# Mutations in a minibinder against phosphoglycerate mutase

The binder, a 69-residue miniprotein, covered a surface of Planococcaceae phosphoglycerate mutase where loops and stretches of helix mixed nonpolar side chains with charged ones. All structures were modelled, and every statement about binding is a prediction drawn from those models, not a measurement.

Target sequence: MCNMIHLFRHGRTKWNDEGRLQGWLDSPLLAAPKPSPLAVDYVVSSDLPRAMATATALFPQHTVHTDARLREISLGHWQGERIDELMQTEEYRCYASTPQHFEPTTQESFTDVTKRMREVMDELFALPYDTIAVVSHGIAIACLQCAIENRSIADIHNIMLDGEQYITVTQAIFTKN

Starting binder: MSLEDLYDPGLTAEEREALQERLVELDRERHRAGRPEVYTPEEEEIRRRLYPNSDFYRSPAEARRRPRT

Computed backbone of the complex, before any changes:
Amino acid sequence: MCNMIHLFRHGRTKWNDEGRLQGWLDSPLLAAPKPSPLAVDYVVSSDLPRAMATATALFPQHTVHTDARLREISLGHWQGERIDELMQTEEYRCYASTPQHFEPTTQESFTDVTKRMREVMDELFALPYDTIAVVSHGIAIACLQCAIENRSIADIHNIMLDGEQYITVTQAIFTKN
Amino acid sequence: MSLEDLYDPGLTAEEREALQERLVELDRERHRAGRPEVYTPEEEEIRRRLYPNSDFYRSPAEARRRPRT
Repeated sequence: MCNMIHLFRHGRTKWNDEGRLQGWLDSPLLAAPKPSPLAVDYVVSSDLPRAMATATALFPQHTVHTDARLREISLGHWQGERIDELMQTEEYRCYASTPQHFEPTTQESFTDVTKRMREVMDELFALPYDTIAVVSHGIAIACLQCAIENRSIADIHNIMLDGEQYITVTQAIFTKN
Repeated sequence: MSLEDLYDPGLTAEEREALQERLVELDRERHRAGRPEVYTPEEEEIRRRLYPNSDFYRSPAEARRRPRT
């Protein structure tokens, strides 16, 4: 049984710098992350290239396994668009400012993201490794964090990790909620 | 493995950017058509050219159903 998972956001990308939304699209990392000093037994990332690249750089001595359930929220028709342009729409302002009221049209819901993130975490905690590294994305991690810490989804943009930052989830915390 | 191992080394930065911008257009068209999880052959080829060492070219529906490997 796994005792803990270190859950990383991928490194900063070109589109992060340009203020463009990514979702299930991708842009290259601005720089290779430095190897992590953390000792881990198993590494799994989102199959989106920015996450795979981050995981490879962080853990160069490990095989990086992939799982599509670790992807960022799908942002549907917003993907690739500039945030400053989308802010002119009521739909995006709702997502950005009052996410608890967000009703997706072409995007995944926060509930869908939370469900798939919990499913993959359930499976990872059942693996025969002491410590697992997971590389995922800003909203995906924040959704999981809201669920396991009983936070309102209203906080989702406020708790989002910066690039390469991680949180640690123990089995005790995860199974409690 | 290096950061560059995930990308096609035969593409220049300009070529990569052009393909990424075409992919944005195709992604938008796919959503407009109401078929967000079905990639066209052109979209699959672009994804394969950009990221030959990734399963990124798989459609969202196929990616959710893929057996673990």

Each variant was built on, and compared with, the best design so far. All mutations were in the binder.

## Variant 1

E17Q + D27R + Y51V was predicted to be severely damaging, and no reliable pose emerged. E17, in the binder's first helix, had formed a salt bridge with target K14. D27, further along, had lain against target L25 and hydrogen-bonded to Q79, while loop residue Y51 had bonded to target D26. Any of these polar links may have mattered.

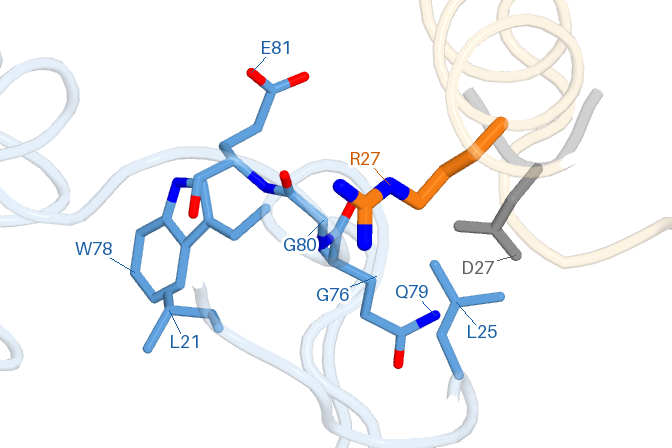
D27R near target L25 and Q79, overlaid on the earlier pose, with the old side chain gray, the new one orange and target residues blue. These views use one predicted model apiece and draw its polar contacts as dashes; only those that persist from model to model count as bonds in the text.

## Variant 2

Y51N + P60A + A63S was predicted to be tolerated, with no clear gain, so the starting design was retained. N51 still rested on target P49 but lost the bond to D26, and A60 gave up proline's contact with target W24. The pose shifted, and binder L6 traded target M52 for A32, T56 and A57, perhaps compensating.

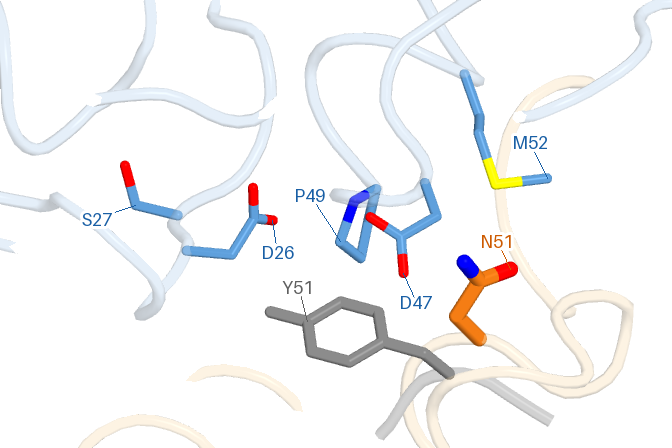
Y51N beside target D26 and P49.

## Variant 3

The prediction for L23I + V24I + Y51I was severely damaging. No pose could be trusted. In the first helix, L23 had touched target L25, and V24 had nestled among target W15, L25 and G80. Isoleucine adds bulk at position 24 and branches close to the backbone at 23 and 51, so poor fit was plausible.

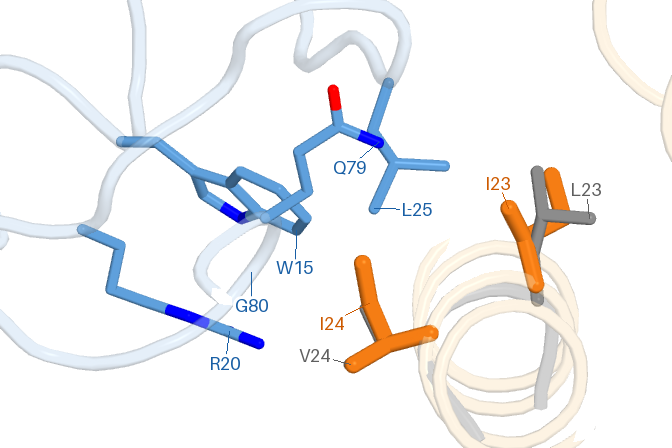
V24I and L23I near target W15, L25 and G80, overlaid on the earlier pose.

## Variant 4

L6I + E17D + Y51H was predicted to be advantageous and became the best design so far. In the N-terminal loop, I6 kept leucine's contacts with target M52 and A53 and added P49, possibly covering this nonpolar patch better. The shorter D17 preserved the salt bridge to target K14. H51 stayed on target P49 without bonding to D26, again suggesting that this bond was dispensable. No single mutation could be credited.

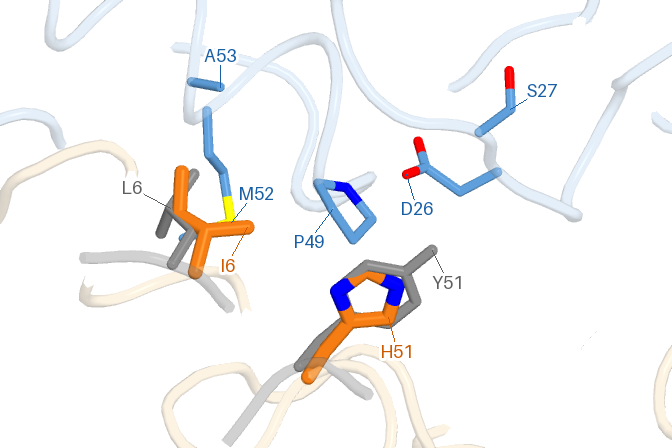
L6I and Y51H around target P49, M52 and A53.

## Variant 5

E21K + R32P + R47Y was predicted to be highly damaging, leaving the binder without a dependable pose. E21 had paired with target R20, which lysine would repel. R32 had leaned on target H77, and proline there could distort the first helix. R47, in the second helix, had only grazed the target.

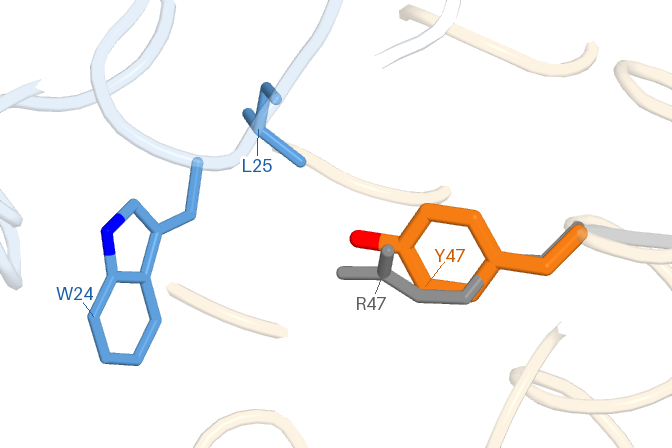
R47Y near target W24 and L25, overlaid on the earlier pose.

## Variant 6

For D17Y + E21H + L23F + D27E, the predicted effect was severely damaging. The model found no convincing placement. The acids that had paired with target K14 and R20 were both gone, and both residues lying on target L25 had grown. Lost charge pairing and crowding were each possible causes.

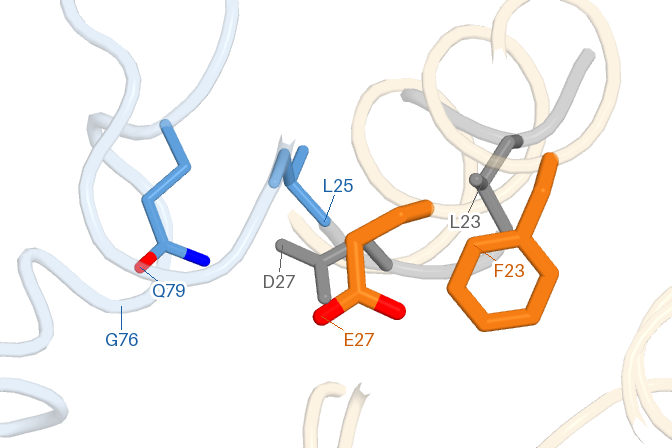
D27E and L23F beside target L25 and Q79.

## Variant 7

Y7P + E37I + P60S was predicted to be very damaging and yielded no credible pose. Y7 had only skimmed the target's D26–L29 loop, E37 had made no lasting contact, and P60, in the third helix, had rested on target W24 and R71. The contacts did not readily explain so large a loss, although moving prolines may have altered the backbone.

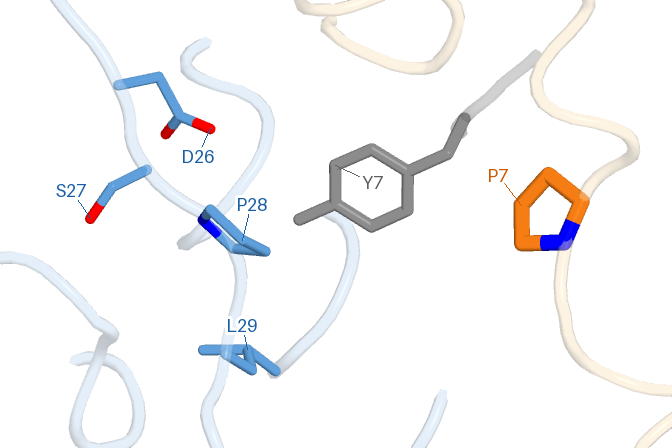
Y7P along target D26–L29, overlaid on the earlier pose.

## Variant 8

D17K + D27Q + R58T + P60V was predicted to be severely damaging. The binder adopted a different pose, with Q27 bonding to the backbone of target D26 instead of to Q79. K17 made no steady contact, as might be expected of a lysine introduced opposite target K14. T58 lost a backbone hydrogen bond to target R71, and V60 left target W24.

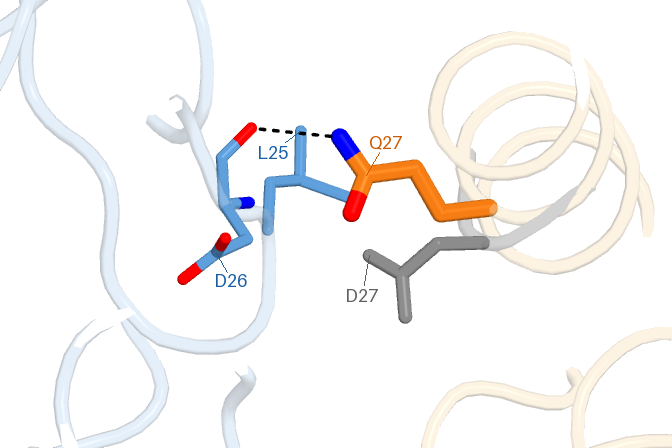
D27Q beside target L25 and D26, with the old binder overlaid on the new pose.

## Variant 9

M1Q + Q20N + V24L + E37G was predicted to be heavily damaging. Its pose was unresolved. M1 had touched target M52, and Q20 had reached the backbone of target D26. V24 had sat against target W15 and G80, where leucine, like isoleucine earlier, may have been too large.

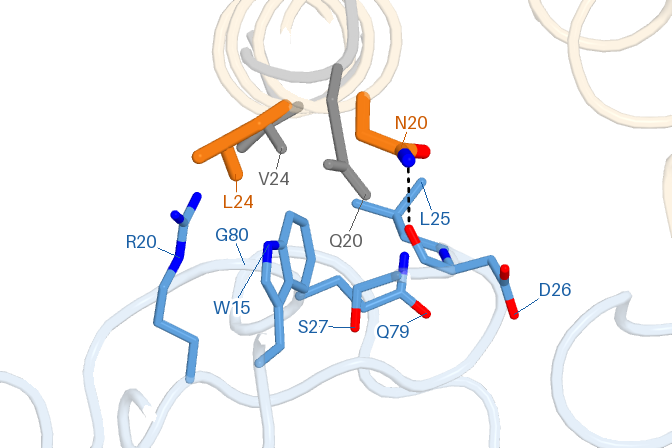
V24L and Q20N near target W15, D26 and G80.

## Variant 10

Modelling predicted L23I + D27W + R32V to be severely damaging. W27 spread across target W24, L25 and Q79 and bonded to the G76 backbone, but lost aspartate's hydrogen bond to Q79. I23 and V32 drew back from target L25 and H77, respectively. The broader contact at position 27 apparently did not offset these losses.

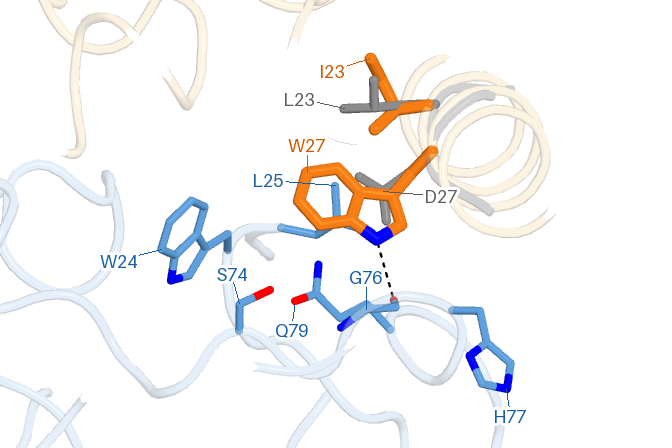
D27W and L23I among target W24, L25, G76 and Q79.

## Variant 11

Q20N + P60H + A63F + R68H was predicted to be tolerated, ranking about level with variant 4, which remained the best design so far. N20 lost the bond to the target's D26 backbone, and H60 kept target W24 but not R71. F63 gained packing on target A68 and R69. H68 lost a salt bridge to target D67 but also escaped the like charge of R69, so gains and losses may have cancelled.

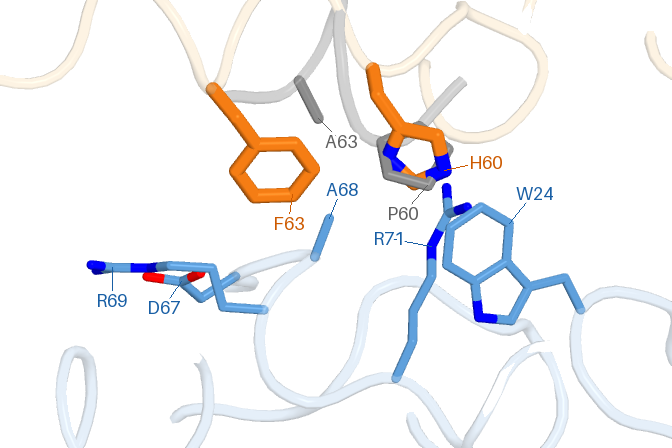
P60H and A63F near target W24, A68 and R69.

## Variant 12

D27E + R28H + A63P was predicted to be strongly damaging. The longer E27 lost both the packing on target L25 and the bond to Q79. H28 hydrogen-bonded to target E81 and the H77 backbone, but gave up arginine's salt bridge with E81. Binder V24 and H31 also lost contact with target W15 and G76, respectively, suggesting that the first helix sat less well. P63 made no steady contact.

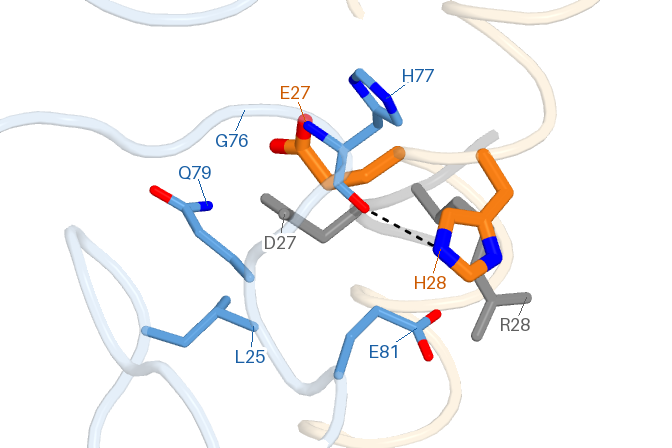
D27E and R28H beside target H77, Q79 and E81.

## Variant 13

Y7F + Q20F + V24W + H31F was predicted to be severely damaging, with no reliable pose. Aromatic rings replaced Q20, which had bonded to the target's D26 backbone, and the small V24, which had faced target W15 and G80. Crowding was a likely contributor. H31 had rested on target G76, H77 and T106.

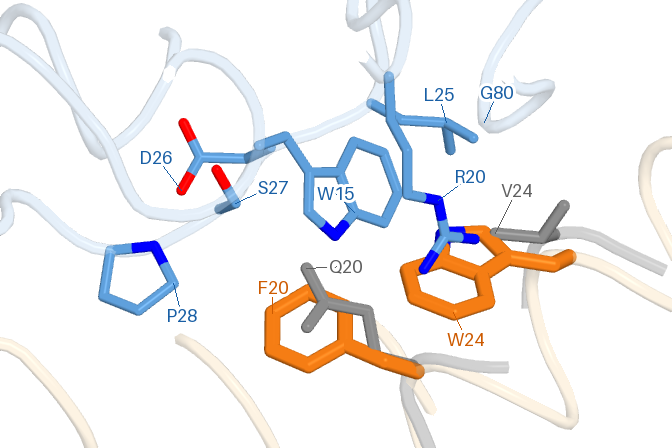
V24W and Q20F near target W15, D26 and G80, overlaid on the earlier pose.

## Variant 14

A severely damaging effect was predicted for L3F + Y7F + D27P + E37M. The binder could not be placed with confidence. Proline removed the side chain that had bonded to target Q79 and probably strained the first helix. L3 had touched target A53, where a phenyl ring might not have fitted.

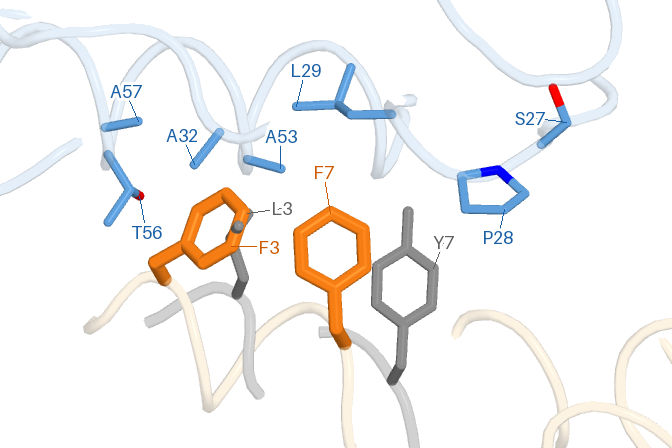
L3F and Y7F near target P28, L29 and A53.

## Variant 15

L3K + E21G + H31F + E37K was predicted to be highly damaging. K3 left target A53, and G21 lost the salt bridge with target R20. F31 kept histidine's contacts with target G76, H77 and T106, while position 37 still made no steady contact. The losses at positions 3 and 21 therefore seemed likelier causes.

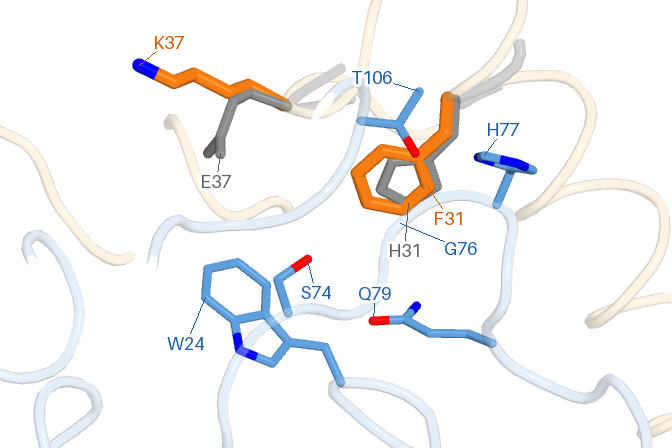
H31F and E37K, shown with target G76, H77 and T106.

## Variant 16

V24A + N53G + S54I + P67A was predicted to be advantageous and replaced variant 4 as the best design so far. A24 only brushed target W15, L25 and G80, perhaps letting the helix settle more easily. Serine 54 had scarcely touched the target, whereas I54 packed against its nonpolar P49 and M52. Positions 53 and 67 made no steady contact before or after. Elsewhere, binder F56 lost target L48, while the unchanged Y7 gained hydrogen bonds to target D26 and the backbones of S27 and R50. The mutations' individual contributions were not separated.

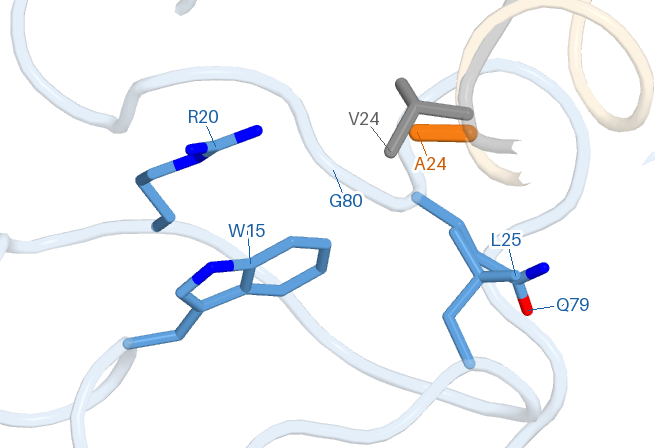
V24A beside target W15, L25 and G80.

## The best design and what the target favors

The overall best was variant 16, carrying L6I + E17D + V24A + Y51H + N53G + S54I + P67A. It was predicted to be far better than the starting design, with a confidently modelled interface.

Final binder: MSLEDIYDPGLTAEERDALQERLAELDRERHRAGRPEVYTPEEEEIRRRLHPGIDFYRSPAEARRRART

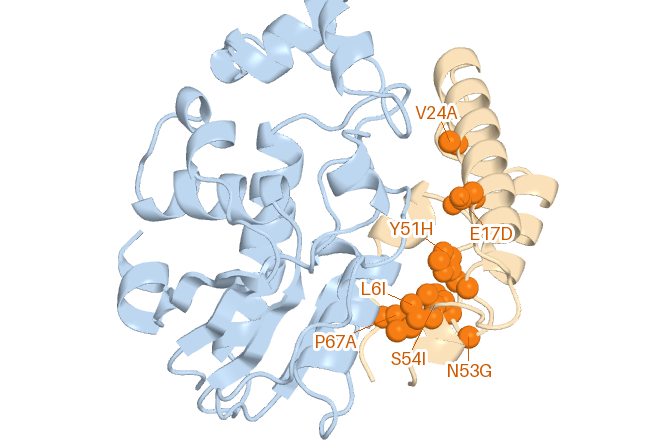
The final complex, with the target pale blue, the binder pale orange and side chains that differ from the start as orange spheres.

Because mutations always came in groups, these preferences are inferences. The predictions favored a first helix with charges complementary to the target: acids at 17 and 21 facing target K14 and R20, and arginine at 28 facing target E81. They also favored L23 and D27 on target L25, with D27 bonded to Q79, a small residue at 24, and H31 and R32 against target H77.

At the target's P49, M52 and A53 patch, the predictions favored aliphatic side chains at binder positions 3, 6 and 54, with histidine at 51 and Y7 supplying hydrogen bonds nearby. Positions 20, 60, 63 and 68 accepted some substitutions.

The changes to avoid were those found only in variants predicted to be damaging: removing the acid at 17 or 21, enlarging residue 24, replacing L23, D27 or Y7, placing valine or isoleucine at 51, and introducing proline into the first helix.